The target was acyl carrier protein.

Target sequence: MATGETGFDDVTFDLVSVQYHSLKAGHDYGQYVRDARNAGRDDIADFFQRVMDEDSARAKQCHEFLKELAGSADSGPAVS

Starting minibinder: GPEEFIRKVMELVEGASEEAKEKAEIMRAKYEAAKNTPRGEIYLLEGALDLSEFLNPSERSELMRIVLELEKEQ

Modelled complex:
């Protein structure tokens, strides 16, 4: 169970990774909403919209964690 | 913002490997082509993730600080 010094950097980039994938998926699904509406399937379009909303919320949560980490890095006790 | 982020990343990679410089240039080009669309900022995050694999620990920590600065501005 290693807890090396790079663990903090890993968590930060893990959050960026989740944020990125959530934003990318949400942006891509706008196309899927249009495709579903064009096919006459408003139920599927509404499903894609809900997925996009969930992705947006997840990205915002990652963003909030990253802002918190940025504040901690500024006031860290040993380095910076 | 995005322009300051790119500037700092380009400055960071001046002392980094040729692979890191190339990744940074690709990120910059993708952003410039898409900056008038929602995809622009997504490319900055993509670039940071790609770039991190080609940086030494000191450079990666500095990239982390640049990313956090961008997030703080939002």
């Amino acid at each position: 169970m290693a807890t090396g010094e790079t663990g903090f950097d890993d968590v930060t980039f893990d959050l960026v990774s989740v944020q990125y994938h959530s934003l990318k998926a949400g942006h891509d699904y706008g196309q899927y909403v249009r495709d579903a509406r064009n096919a006459g399937r408003d139920d599927i379009a509404d499903f894609f919209q809900r997925v996009m909303d969930e992705d947006s919320a997840r990205a915002k949560q990652c963003h909030e964690f990253l802002k918190e980490l940025a504040g901690s890095a500024d006031s860290g006790p040993a380095v910076s | 913002g995005p322009e300051e982020f790119i500037r700092k990343v380009m400055e960071l990679v001046e002392g980094a490997s040729e692979e890191a410089k190339e990744k940074a240039e690709i990120m910059r080009a993708k952003y410039e082509a898409a900056k008038n669309t929602p995809r622009g900022e997504i490319y900055l995050l993509e670039g940071a993730l790609d770039l991190s694999e080609f940086l030494n620990p000191s450079e990666r920590s500095e990239l982390m600080r640049i990313v956090l600065e961008l997030e703080k501005e939002q």

All structures, and all verdicts on whether a swap strengthened, weakened or preserved binding, were computed rather than measured.

## Variant 1: I42->W

The swap I42->W, in helix 3 of the binder, was predicted to be harmless. Tryptophan lay against target Y20, L23, K24 and H27, just as isoleucine had. Elsewhere, binder L49 reached target F13, while binder R39 lost its hydrogen bond to target H27, and binder L63 and M64 left target F13 and F8, respectively. The larger ring brought no net benefit, so the starting design remained the incumbent.

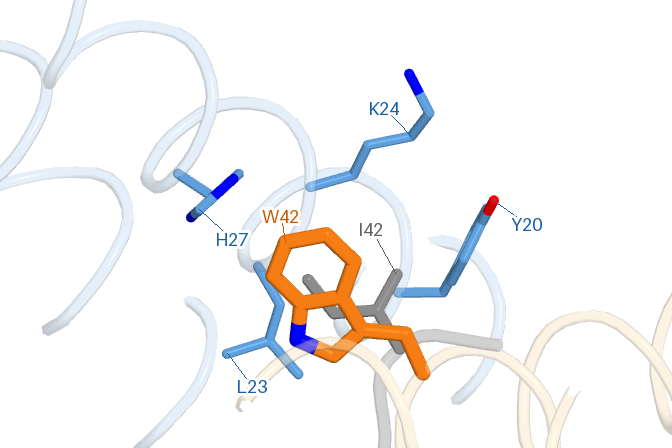
I42->W, with the old side chain in gray, the new one in orange, and target Y20, L23, K24 and H27 in blue. Here and below, any dashes link polar atoms that lie close in one sampled model; the description keeps to bonds found in a majority of the models.

## Variant 2: Q74->R

At the binder's C-terminus, Q74->R made no appreciable difference to predicted binding. Glutamine had rested against target H63, whereas arginine formed a hydrogen bond to target Q19. Trading one contact for another on a probably mobile tail seemed an even exchange, and the incumbent stayed.

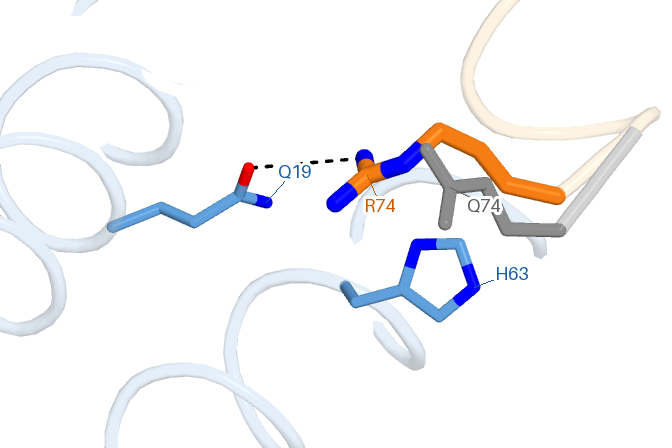
Q74->R beside target Q19 and H63.

## Variant 3: K72->R

K72->R, in helix 4, also came out as harmless in the prediction. Lysine had touched target A70 and formed a salt bridge with target D74. Arginine kept only the A70 contact, which suggested that the salt bridge contributed little. The swap was not carried forward.

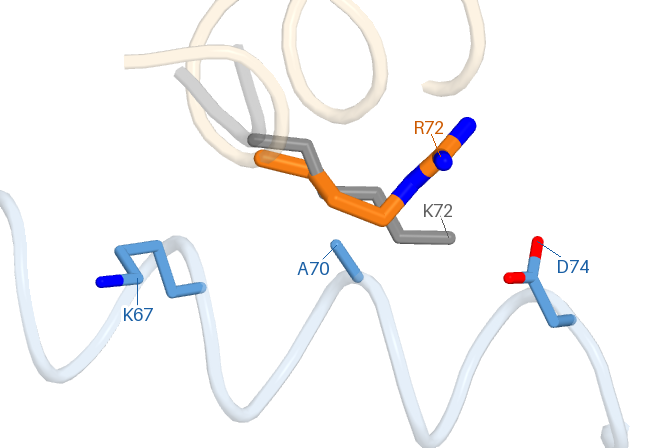
K72->R with target K67, A70 and D74.

## Variant 4: L68->N

The helix 4 swap L68->N was predicted to be harmful and was dropped. Leucine had nestled among target T12, L66 and A70. The variant could not be placed reliably on the target, so its contacts were unknown, but a polar amide would plausibly be a poor substitute for leucine on this largely nonpolar patch.

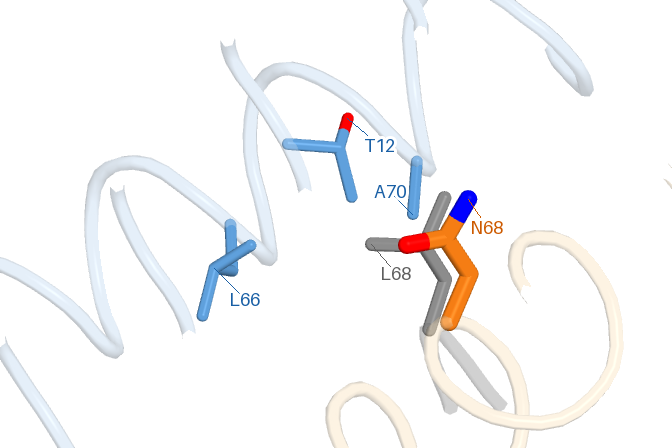
L68->N with target T12, L66 and A70.

## Variant 5: L63->Y

Modelled binding was harmed by L63->Y, in binder helix 4. The leucine had leaned on target F13, and with tyrosine no dependable bound arrangement emerged. A longer, rigid side chain ending in a hydroxyl may have been hard to fit there, though no contacts were available to confirm this. Leucine stayed.

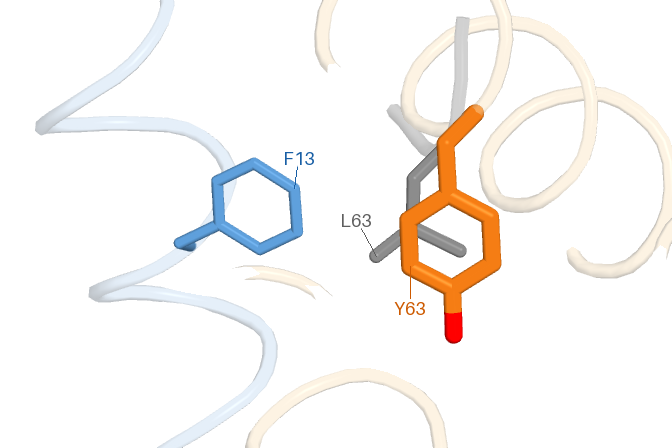
L63->Y next to target F13.

## Variant 6: E71->T

E71->T, near the end of helix 4, was computed to be harmful. Glutamate had made hydrogen bonds to target Q19 and H63 while lying against target L66. The variant gave no trustworthy model of the complex. Threonine was probably too short to reach the same polar partners, and the incumbent was retained.

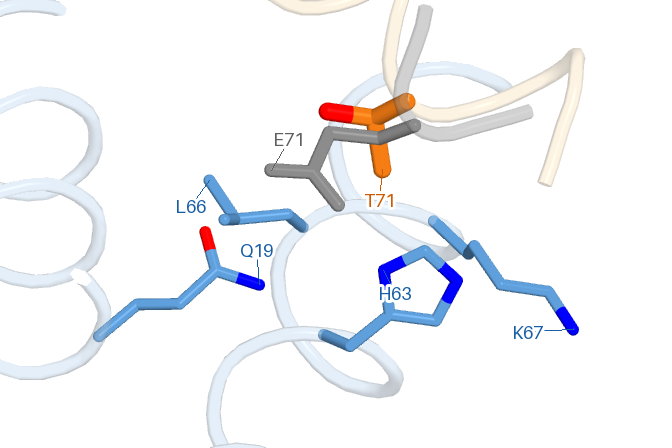
E71->T among target Q19, H63, L66 and K67.

## Variant 7: L45->V

In helix 3, the prediction marked L45->V as harmful. Leucine had pressed against target Q19 and Y20, while the valine variant's position on the target was uncertain. Valine is also nonpolar, but it is shorter and less at home in a helix, and either property could have mattered. The swap was set aside.

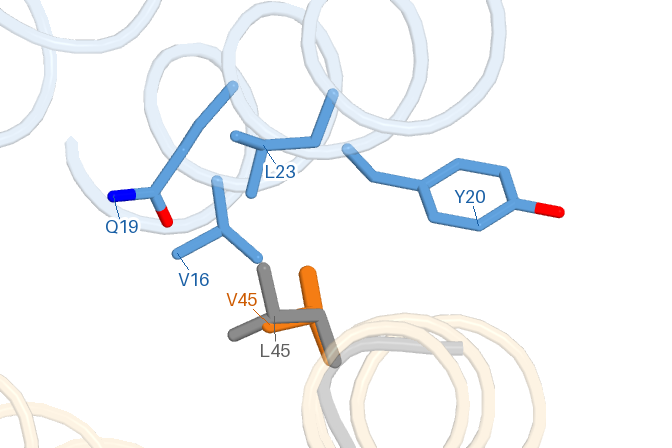
L45->V with target V16, Q19, Y20 and L23.

## Variant 8: L68->I

L68->I was predicted to be harmful, leaving the starting design as the incumbent. Leucine's contacts with target T12, L66 and A70 had no reliable counterpart, because the variant could not be positioned with confidence. Isoleucine matches leucine in size and greasiness but branches next to the backbone, so shape or helix preference appeared to matter here.

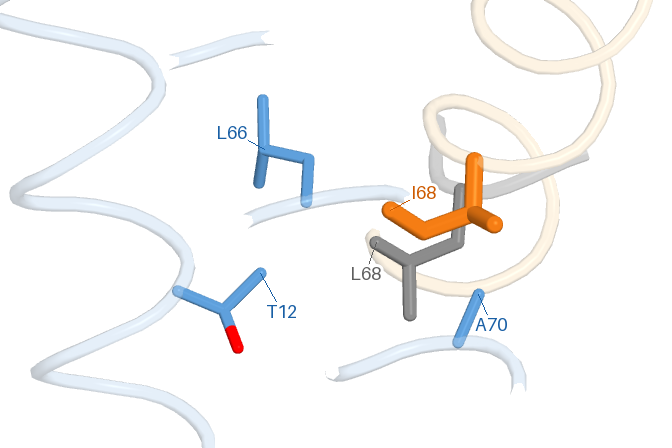
L68->I beside target T12, L66 and A70.

## Variant 9: E41->F

The helix 3 swap E41->F was predicted to be helpful. Glutamate had made no lasting contact with the target, whereas phenylalanine settled against target L23. Binder L49 also gained target F13, while binder R60 and L63 lost it and binder M64 lost target F8. Covering a nonpolar leucine with an aromatic ring was the likeliest source of the gain. This variant became the incumbent.

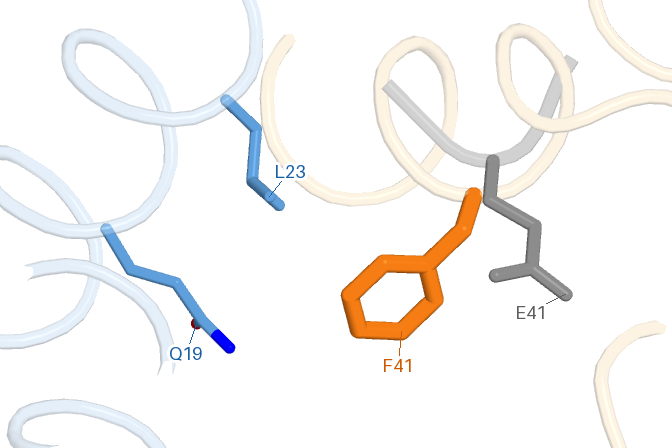
E41->F near target Q19 and L23.

## Variant 10: E71->V

Made on the incumbent carrying F41, E71->V was harmful to computed binding. Valine touched target H63 and L66 but could not form glutamate's hydrogen bonds to target Q19 and H63. Nonpolar contact apparently did not make up for them, and glutamate was kept.

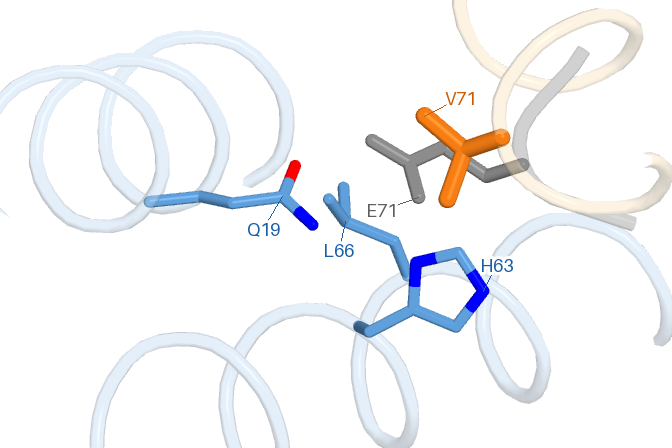
E71->V with target Q19, H63 and L66.

## Variant 11: E46->Q

E46->Q, in helix 3, was judged harmful in the model and was not kept. Like glutamate, glutamine lay against target Y20 and hydrogen-bonded to it. Contact with target F13 shifted from binder L49 back to binder R60 and L63. These contacts did not clearly explain the result, although a charged carboxylate may accept the tyrosine's hydrogen bond more strongly than a neutral amide does.

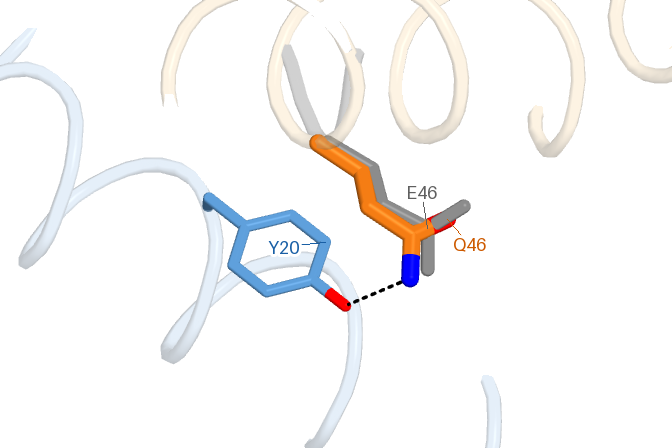
E46->Q next to target Y20.

## Variant 12: R39->L

Predicted binding was helped by R39->L, in helix 3. In the incumbent, arginine had rested on target H27, hydrogen-bonded to it and formed a salt bridge with target D28. Leucine retained only the nonpolar contact with H27, so the contacts alone did not account for the gain. Perhaps leucine covered the ring at a smaller cost in lost flexibility and shed water. The new incumbent carried L39 and F41.

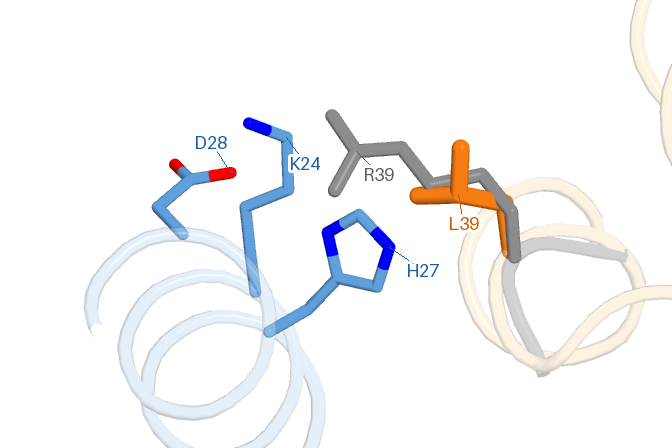
R39->L with target K24, H27 and D28.

## Variant 13: L68->F

L68->F was predicted to be harmless. By now the leucine touched target F8, T12, L66, L69 and A70, and phenylalanine covered much the same patch, giving up L66 and adding A73. Taken with the asparagine and isoleucine variants, this suggested a preference for a large nonpolar side chain that does not branch beside the backbone. With no advantage to the ring, leucine remained.

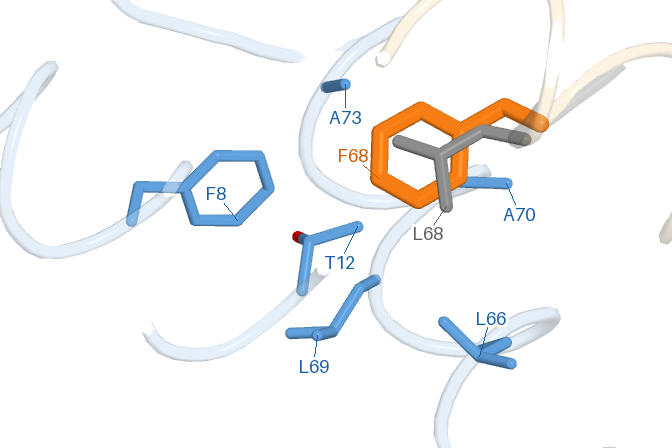
L68->F among target F8, T12, L66, L69, A70 and A73.

## Variant 14: A48->V

The calculation found A48->V, in helix 3, to be helpful. Alanine had lacked any consistent target contact. Valine reached target V16, and binder V67, in helix 4, came into contact with that residue too. The added methyl groups probably filled a gap and tightened the nonpolar packing. V48 joined L39 and F41 in the incumbent.

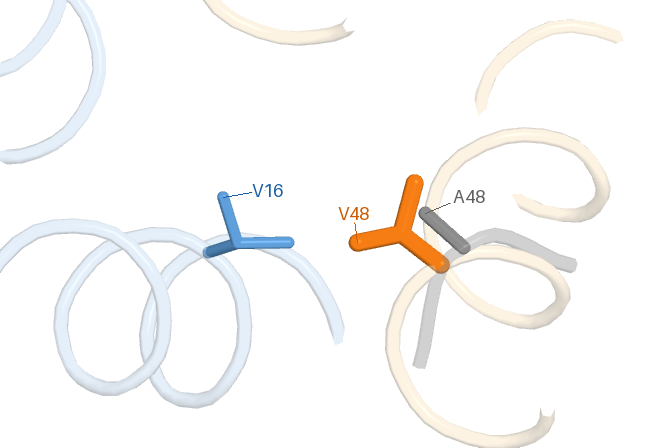
A48->V beside target V16.

## Variant 15: R65->E

Reversing a charge in helix 4 with R65->E was neutral for predicted binding. Neither arginine nor glutamate engaged the target consistently, which probably explained why the sign of the charge mattered so little. The incumbent was unchanged.

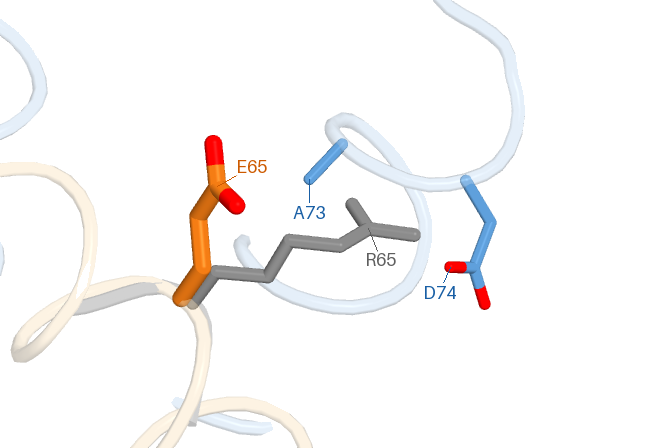
R65->E shown with target A73 and D74.

## Variant 16: I42->Q

I42->Q was predicted to be harmful and was discarded. Glutamine touched target Y20, L23 and K24, as isoleucine did in the incumbent, so a change of partners was not the explanation. Since tryptophan had been tolerated in the starting design, the position seemed to depend more on nonpolar character than on size. Partly burying an amide may have carried a penalty.

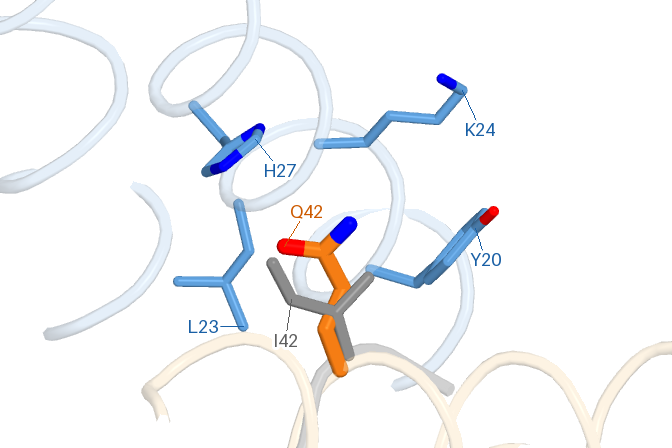
I42->Q with target Y20, L23, K24 and H27.

## Variant 17: E71->F

For E71->F, the computed effect was harmful. The ring lay against target Q19, H63, L66 and K67, but glutamate's hydrogen bonds were gone. Binder K72 gained contact with target D74, while binder V67 left target V16 and binder L68 left target L66. As with valine, nonpolar surface seemed no replacement for hydrogen bonds, and the bulk may also have disturbed neighbouring packing. The incumbent stood.

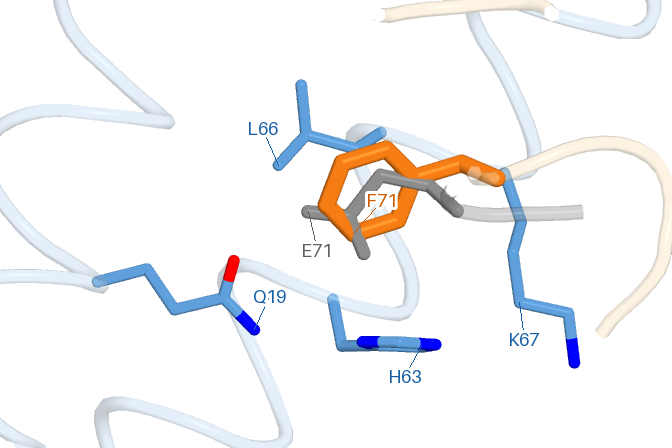
E71->F among target Q19, H63, L66 and K67.

## Variant 18: E71->Q

E71->Q was harmless by prediction and did not displace the incumbent. Glutamine preserved the hydrogen bonds to target Q19 and H63 and the contact with target L66. Set beside threonine, valine and phenylalanine, it implied that this position needed reach and hydrogen bonding, with the negative charge optional.

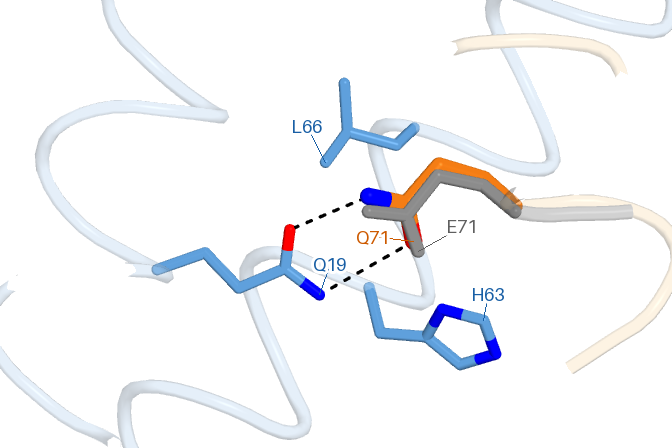
E71->Q beside target Q19, H63 and L66.

## The resulting design

The best design overall was variant 14, which carried R39->L, E41->F and A48->V, all in helix 3. Its predicted binding was far better than that of the start, and its interface was modelled with confidence.

Final sequence: GPEEFIRKVMELVEGASEEAKEKAEIMRAKYEAAKNTPLGFIYLLEGVLDLSEFLNPSERSELMRIVLELEKEQ

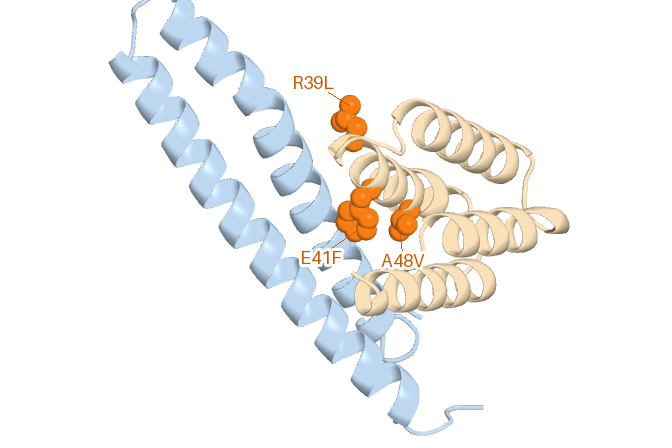
The whole final complex, with the target in pale blue, the binder in pale orange, and the side chains that differ from the start as orange spheres.

## What the predictions favored

Binder helices 3 and 4 carried the interface, lying against a helical face of the target. In helix 3, the predictions favored nonpolar side chains: L39 on target H27, F41 on target L23, and V48 on target V16. Position 42 accepted isoleucine or tryptophan against target Y20, L23 and K24. Target Y20 was also met by binder L45 and E46, which were preferred over valine and glutamine, respectively. Binder L49, and M64 in helix 4, covered the area around target F13 but were never varied.

In helix 4, the predictions favored leucine or phenylalanine at position 68, on the patch around target F8, T12, L69 and A70. Position 71 called for glutamate or glutamine, long enough to hydrogen-bond to target Q19 and H63. Binder positions 65, 72 and 74 each tolerated the swap tried.

On these predictions, the choices to avoid in the binder were polar amides at 42 and 68, side chains branched next to the backbone at 45 and 68, tyrosine at 63, neutral glutamine at 46, and short or nonpolar residues at 71.